# Side-chain swaps in a minibinder against a Brucellaceae tail fiber assembly protein

Target, a tail fiber assembly protein from Brucellaceae: MAKFASFDSNGLPVAFYSGDIHGENIPTGAVEISHNDWLEFINNSGMRRWDGEKVVEYTPPLPMPTADDYRREIQNLIDTKAQEKDYDSGATLASYVSSTIPQWAAEAQAFVAWRDAVWLHALTELDKVQSGARSQPTIEGFLAELPTMEWP

Starting binder: MSEEIKEEIREIYLEMLPLFASIHALFLEIISKLDKRREYEARGEATKLLFGFEKFADDFIEFYKELEKR

In silico complex, binder last:
Amino acid sequence: MAKFASFDSNGLPVAFYSGDIHGENIPTGAVEISHNDWLEFINNSGMRRWDGEKVVEYTPPLPMPTADDYRREIQNLIDTKAQEKDYDSGATLASYVSSTIPQWAAEAQAFVAWRDAVWLHALTELDKVQSGARSQPTIEGFLAELPTMEWP
Amino acid sequence: MSEEIKEEIREIYLEMLPLFASIHALFLEIISKLDKRREYEARGEATKLLFGFEKFADDFIEFYKELEKR
Repeated sequence: MAKFASFDSNGLPVAFYSGDIHGENIPTGAVEISHNDWLEFINNSGMRRWDGEKVVEYTPPLPMPTADDYRREIQNLIDTKAQEKDYDSGATLASYVSSTIPQWAAEAQAFVAWRDAVWLHALTELDKVQSGARSQPTIEGFLAELPTMEWP
Repeated sequence: MSEEIKEEIREIYLEMLPLFASIHALFLEIISKLDKRREYEARGEATKLLFGFEKFADDFIEFYKELEKR
């Protein structure tokens, strides 16, 4: 049950071949592997590589956050802050800036000022990332540097 | 099993092997076209299908080898 594999430059499998099926059509660069090695690759797709002698574990790199990832998390932070004061969302709280209830108007006005400061900071800093003036931060680190909300 | 039935099945088996090789080659052609177009997510899905087909072909060969022993 001899198996053969072609690998990319990182040792990740590209294709497998069998002598019974492919015969002389097996690529000359293909490496003979055991049946058990073949099962390791098949049963653990993307998590195994060939080191030149044996199958070893492989951890794929994590993708970097996109601009939409940052925007979504910032909006979540804003909405969560409003909900801490029992408003349904940031948009709901912002609608009260001219409320006839003094506490609602004061909270809405402070919230809107804070929300605007958050977006101004975020747009400025993410523009620096895009231009190369700043290295790309983690989501957690970026949220931690945003202005804090102070309720009146 | 009679020798006549074994020979009939062997002839079918031998016809199937080049079909398996042809399907494999067509999968590789699809993967190559996707790779050239930098369609990496689709290439990954096609690779998974190719590996599934390779497993099926191996299982079929094992089935025939066991049948031949009867």

All structures and binding effects described here were computed rather than measured.

## A21V and E54A

The A21V/E54A variant was predicted to bind worse than the starting binder, which remained the working design. Binder Ala21, in helix 1, had grazed target Ile21 and His22. Binder Glu54, in helix 2, had lain against target Phe16 and hydrogen-bonded to its backbone, which an alanine side chain cannot do. The variant could not be placed reliably, leaving the responsible swap unknown.

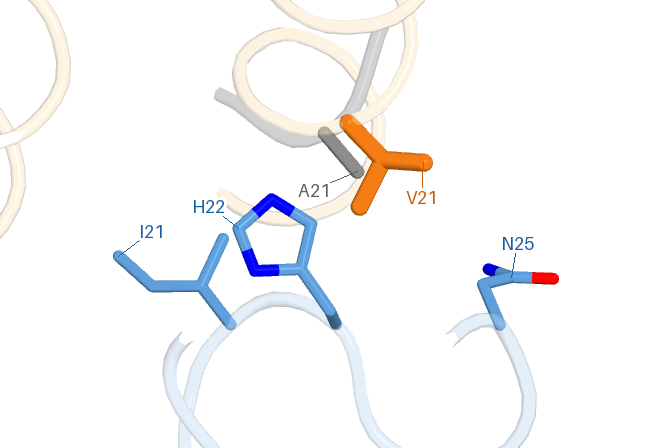
A21V near target Ile21, His22 and Asn25, with the old side chain in gray, the new one in orange and target residues in blue. Here and below, any dashes link polar atoms that lie close in one sampled model; only those that persist from model to model count as bonds in the text.

## L17Y

L17Y was expected to compromise binding severely and was dropped. Binder Leu17, in helix 1, had only brushed target Asp20 and Ile21. No dependable binding arrangement emerged with tyrosine, whose rigid ring may not fit this edge of the interface.

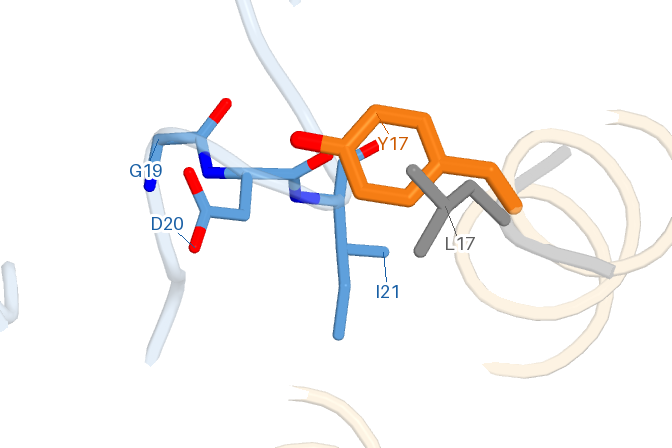
L17Y laid onto the earlier design's pose, near target Gly19, Asp20 and Ile21.

## L50M and K55R

In predicted binding, the L50M/K55R variant held a large advantage and became the working design. In binder helix 2, Lys55 had rested against target Trp38. Arg55 instead lay along target Ile42 and hydrogen-bonded to its backbone and to Asn43, as suits a long side chain with several donors. Binder Leu50 had skimmed target Ala15, whereas Met50 made no lasting contact.

Binder His24 and Glu54 also gained hydrogen bonds to target His22 and Trp38, respectively. Binder Leu28 moved from target Tyr17 to Ala15, and binder Phe51 lost target Pro13 and Val14. Arginine offered the more visible explanation, but neither swap was tested alone.

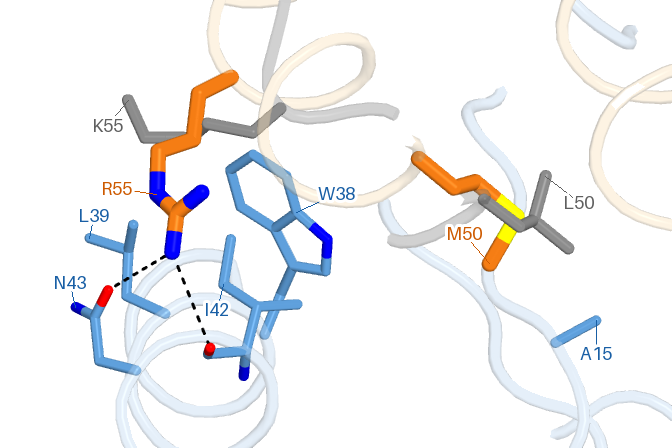
K55R and L50M with target Ala15, Trp38, Leu39, Ile42 and Asn43.

## L28E and R55P

The L28E/R55P variant performed far worse than the working design in the predictions and was discarded. Its position on the target was unresolved. Glutamate put a charge where binder Leu28 had met the nonpolar target Ala15. Proline removed the hydrogen bonds from binder Arg55 to target Ile42 and Asn43, and it also tends to break helices. Either swap could have been damaging.

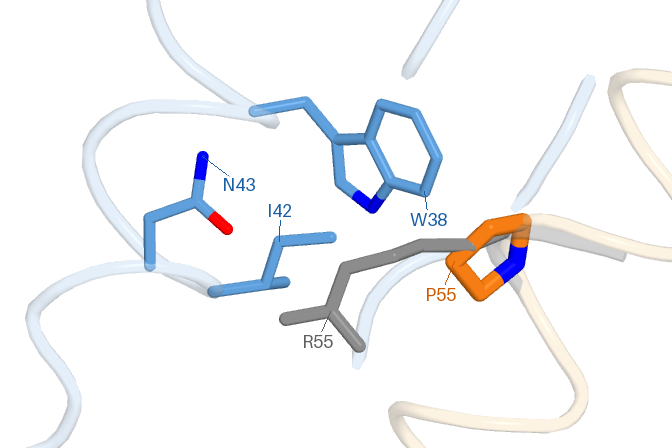
R55P laid onto the earlier design's pose, near target Trp38, Ile42 and Asn43.

## E54V

Against E54V, the working design was predicted to remain much the better binder. Binder Val54 traded glutamate's hydrogen bond to target Trp38 for nonpolar contact with target Phe16, Trp38 and Ile42. Binder Phe51 gained target Pro13 and Ser45, but binder Arg55 lost its bond to the target Ile42 backbone, and binder Asp58 left target His35. The added packing apparently did not repay these losses, and valine's branched shape also suits helices poorly.

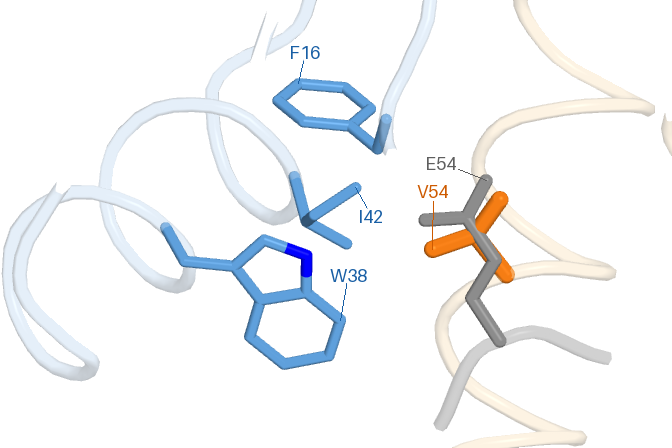
E54V with target Phe16, Trp38 and Ile42.

## A57L and K65N

The A57L/K65N variant was predicted to bind far worse and was not kept. In binder helix 2, Ala57 had sat just within reach of target Ile21, and Lys65 had formed a salt bridge with target Asp20. Leucine added bulk and asparagine removed the charge, but without a credible model of the complex, crowding could not be distinguished from loss of the ion pair.

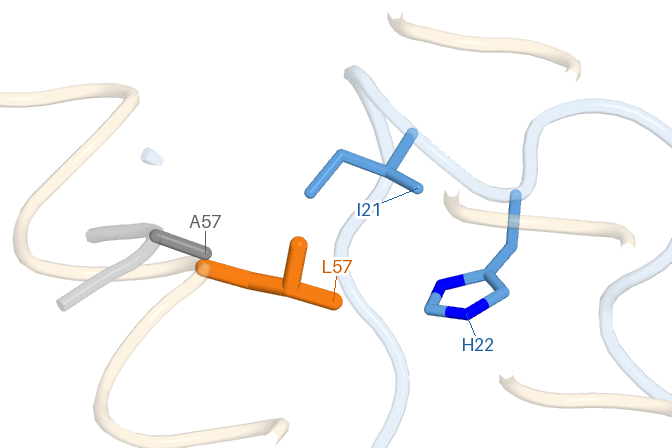
A57L with target Ile21 and His22.

## L17T and D58M

Together, L17T and D58M were expected to weaken binding greatly, and both were dropped. Binder Asp58 had contacted target Met1, His35 and Trp38, with a hydrogen bond to His35 and a salt bridge to target Lys3. Methionine could replace neither polar interaction, while threonine shortened binder Leu17 beside target Asp20 and Ile21. No reliable complex was obtained, so the effects could not be separated.

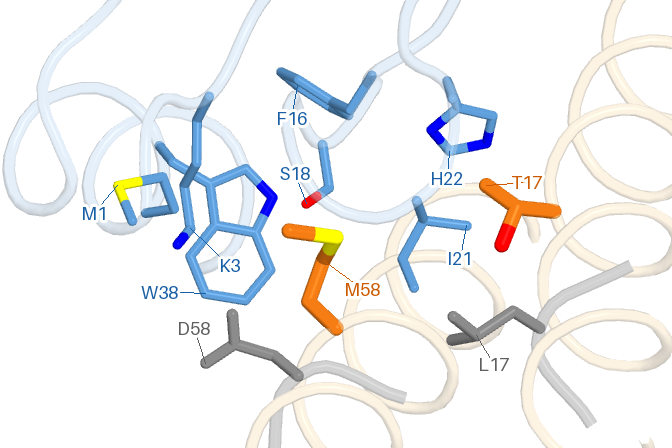
D58M and L17T with target Met1, Lys3, Phe16, Ser18, Ile21, His22 and Trp38.

## L17N and R55Y

The predicted comparison with L17N/R55Y strongly favored the working design, which was retained. Asparagine made binder position 17 polar beside target Ile21. Tyrosine lacked the charge and multiple donors of binder Arg55, which had bonded to target Ile42 and Asn43. These explanations remained tentative because the variant found no convincing placement.

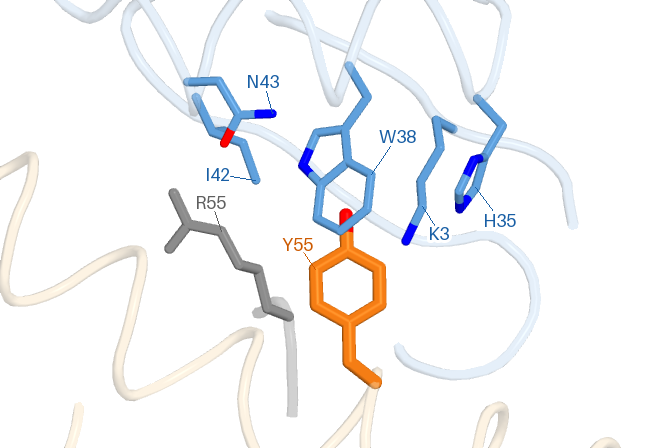
R55Y laid onto the earlier design's pose, near target Lys3, His35, Trp38, Ile42 and Asn43.

## F51M and E54Q

The F51M/E54Q variant performed far below the working design in modelled binding and was set aside. Methionine removed the flat ring that binder Phe51 had set against target Phe16 and Ile42. Glutamine neutralized binder Glu54, the hydrogen-bond partner of target Trp38. Although both swaps were fairly conservative, the binding arrangement became uncertain.

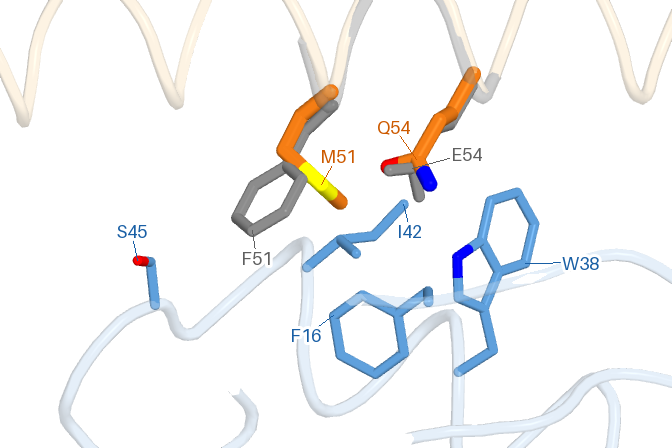
F51M and E54Q laid onto the earlier design's pose, near target Phe16, Trp38, Ile42 and Ser45.

## F51L and I61R

With F51L and I61R, the variant was predicted to fall far behind, and the working design stood. Leucine offered target Phe16 and Ile42 less surface than binder Phe51 had. Arginine brought length and charge where binder Ile61 had nestled against target Met1, Asp20 and Ile21. No trustworthy structure showed which mattered more.

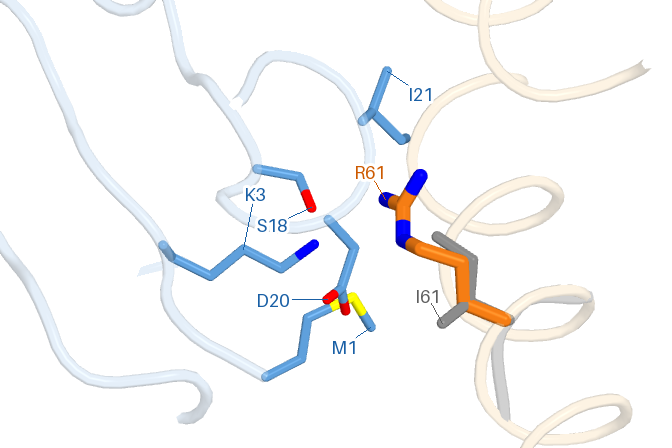
I61R laid onto the earlier design's pose, near target Met1, Lys3, Ser18, Asp20 and Ile21.

## D58F

The D58F variant was predicted to bind better and became the working design. Binder position 58 gave up its salt bridge to target Lys3 and its bond to target His35. The new ring kept contact with target Met1, Lys3 and Trp38 and extended to Phe16, Tyr17, Ser18 and Ile21. Covering this largely nonpolar patch probably outweighed the lost polar interactions.

Binder Met50 gained target Ala15, and binder Phe51 regained target Pro13 and Val14. Meanwhile, binder Leu28 left target Ala15, and binder Glu54 and Arg55 lost their respective bonds to target Trp38 and the Ile42 backbone.

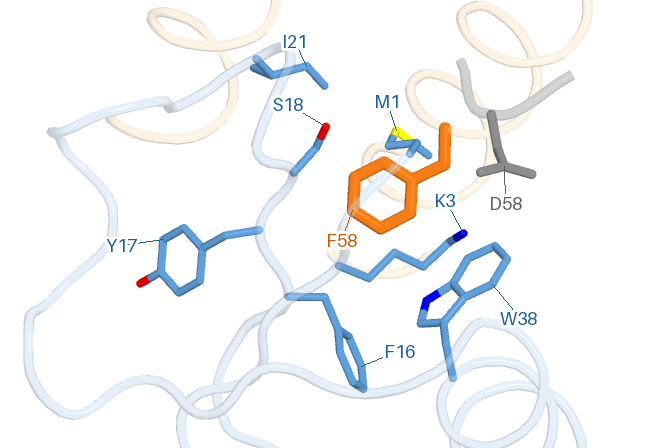
D58F with target Met1, Lys3, Phe16, Tyr17, Ser18, Ile21 and Trp38.

## H24N and I61V

H24N with I61V was expected to impair binding substantially and was not adopted. Binder His24 had lain against target Tyr17 and His22, hydrogen-bonding to His22 and to the target Phe16 backbone. The smaller Asn24 only skirted these residues. Binder Val61 kept isoleucine's contacts with target Met1, Asp20 and Ile21, making the loss of histidine the likelier, though unproven, cause.

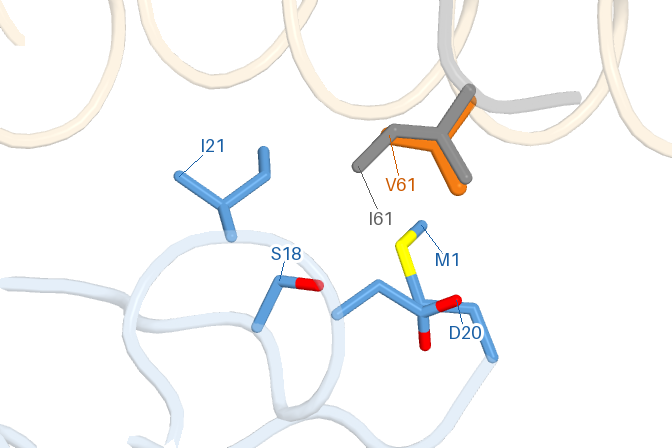
I61V with target Met1, Ser18, Asp20 and Ile21.

## F51Y

Between F51Y and the working design, predicted binding heavily favored the working design. Binder Phe51 had contacted target Pro13, Val14, Phe16 and Ile42. Tyr51 hydrogen-bonded to the backbone of target Pro13 and Val14 and stayed against Val14 and Phe16, but lost Ile42. The new bonds may not have compensated for taking a hydroxyl out of water and shifting the ring.

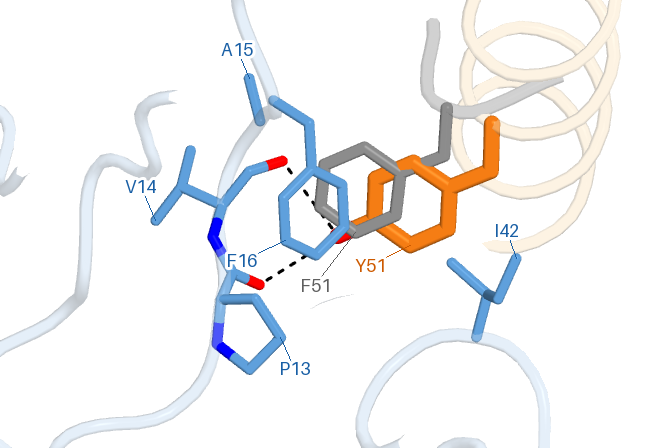
F51Y with target Pro13, Val14, Ala15, Phe16 and Ile42.

## I5E and E54S

The I5E/E54S variant outperformed the working design in the predictions, and both swaps were carried forward. Binder position 5, in helix 1, made no consistent target contact before or after. Binder Glu54 had by then returned to target Phe16 and its backbone, whereas Ser54 only lightly met target Phe16 and Trp38. The contacts did not explain the gain, and neither swap was isolated.

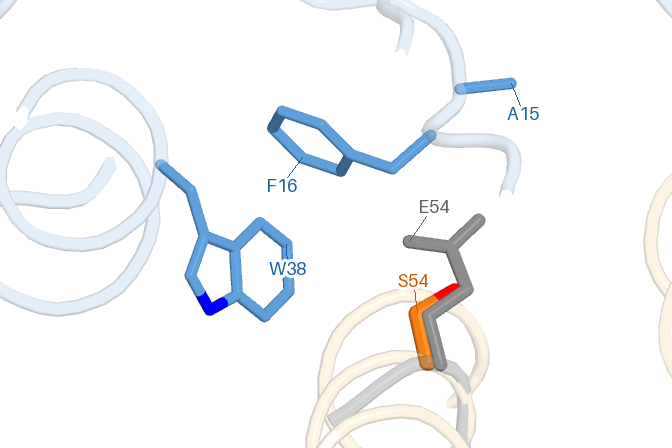
E54S with target Ala15, Phe16 and Trp38.

## F58Q and E62D

Set against F58Q/E62D, the working design was predicted to remain by far the stronger binder. Binder Gln58 hydrogen-bonded to target Lys3 and still met Trp38, but abandoned the rest of the patch that phenylalanine had covered. Shortening binder Glu62 ended its faint contact with target Met1 and Lys3, and binder Ile61 also lost Met1. Removal of the ring seemed the main cost, consistent with D58F.

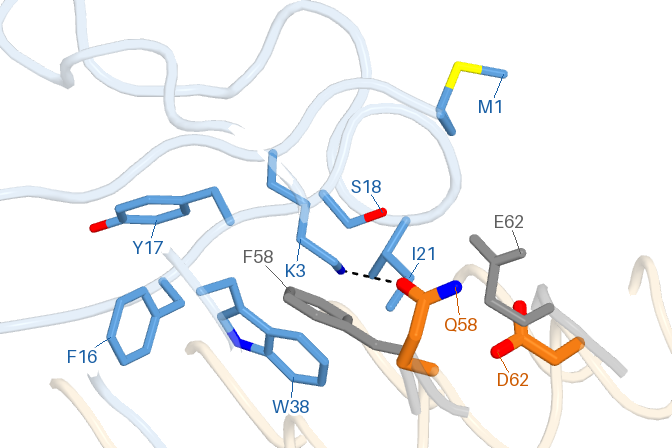
F58Q and E62D with target Met1, Lys3, Phe16, Tyr17, Ser18, Ile21 and Trp38.

## A21L and A57I

The A21L/A57I variant was predicted to bind much worse and was rejected. Binder Leu21 pressed more fully against target Ile21 and His22 than alanine had, while binder Ile57 remained marginal to target Ile21. Binder Leu17 gained contact with target Ile21, but binder Phe20 and Phe58 lost it, and binder His24 no longer lay against target His22. The added bulk appeared to displace established contacts.

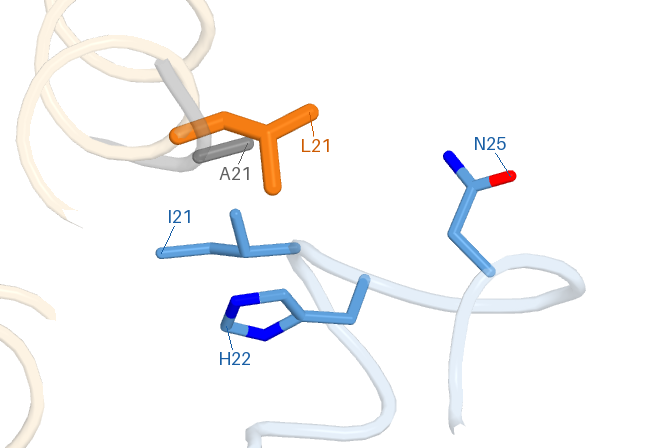
A21L with target Ile21, His22 and Asn25.

## A21K and M50Y

A21K with M50Y was expected to reduce binding sharply, so neither was kept. Binder Lys21 reached target Ile21 and Asn25. Binder Tyr50 kept methionine's contact with target Ala15 and added a hydrogen bond to the target Phe16 backbone. Binder Leu28 regained target Ala15, and binder Phe51 exchanged target Val14 for Ser45, while binder His24 lost its bond to target His22. Either larger side chain may have unsettled its neighbors.

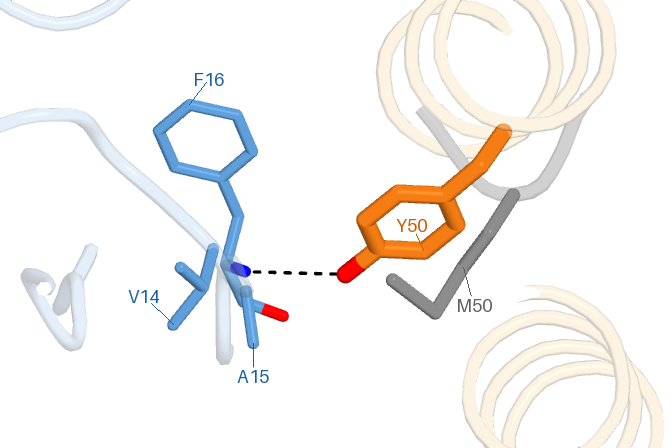
M50Y with target Val14, Ala15 and Phe16.

## I61R

For I61R alone, the predicted advantage lay overwhelmingly with the working design. Binder Ile61 had fitted against target Met1, Asp20 and Ile21, and with arginine no well-defined complex emerged. Although target Asp20 offered an opposite charge, the site appeared to need a compact nonpolar side chain.

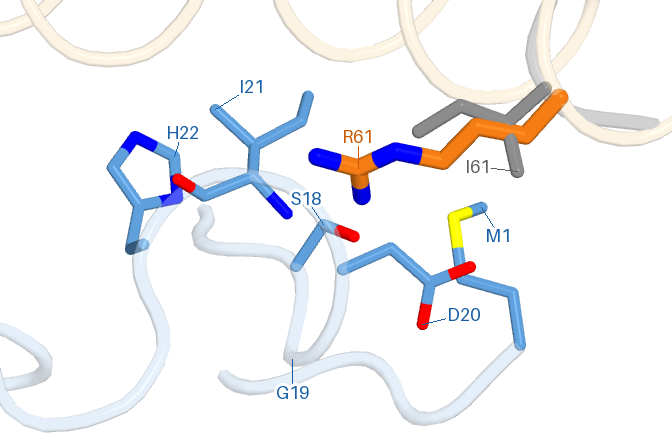
I61R laid onto the earlier design's pose, near target Met1, Ser18, Gly19, Asp20, Ile21 and His22.

## The resulting design

The best design carried I5E, L50M, E54S, K55R and D58F. It was predicted to bind far better than the starting binder, and its interface was modelled with confidence.

Final sequence: MSEEEKEEIREIYLEMLPLFASIHALFLEIISKLDKRREYEARGEATKLMFGFSRFAFDFIEFYKELEKR

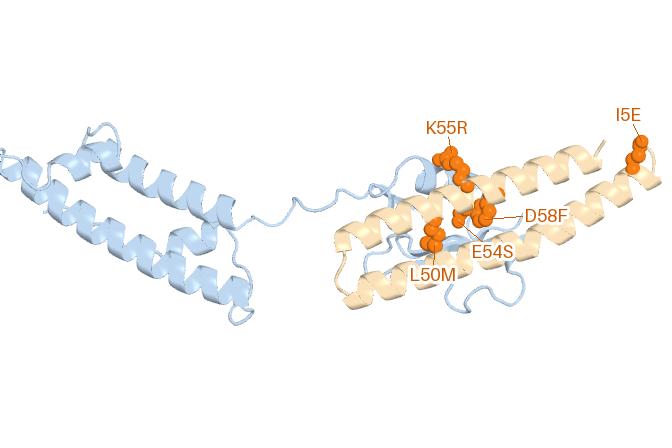
The whole final complex, with the target in pale blue, the binder in pale orange and side chains that differ from the start as orange spheres.

## What the predictions favor

The predictions favored a nonpolar core on binder helix 2. Phenylalanine suited position 58, across the target patch that includes Phe16, Ile21 and Trp38, and position 51, against target Pro13, Val14 and Phe16. Binder Ile61 met target Met1, Asp20 and Ile21, while binder Phe20 and Met50 covered target Ile21 and Ala15, respectively.

Polar anchors surrounded this core. Binder His24 bonded to target His22 and the Phe16 backbone, binder Arg55 lay along target Trp38 and Ile42 to reach Asn43, and binder Lys65 paired with target Asp20. Variants that removed these anchors fared poorly, although each carried a second swap. Serine was accommodated at binder position 54, alongside I5E.

The clearest swaps to avoid were L17Y, F51Y, I61R and E54V, each predicted to be harmful on its own, the last before Phe58 was present. Paired swaps also argued for keeping binder positions 21 and 57 small. Overall, the predictions favored close nonpolar fit with the anchors intact, and an extra hydrogen bond did not help when established packing was lost.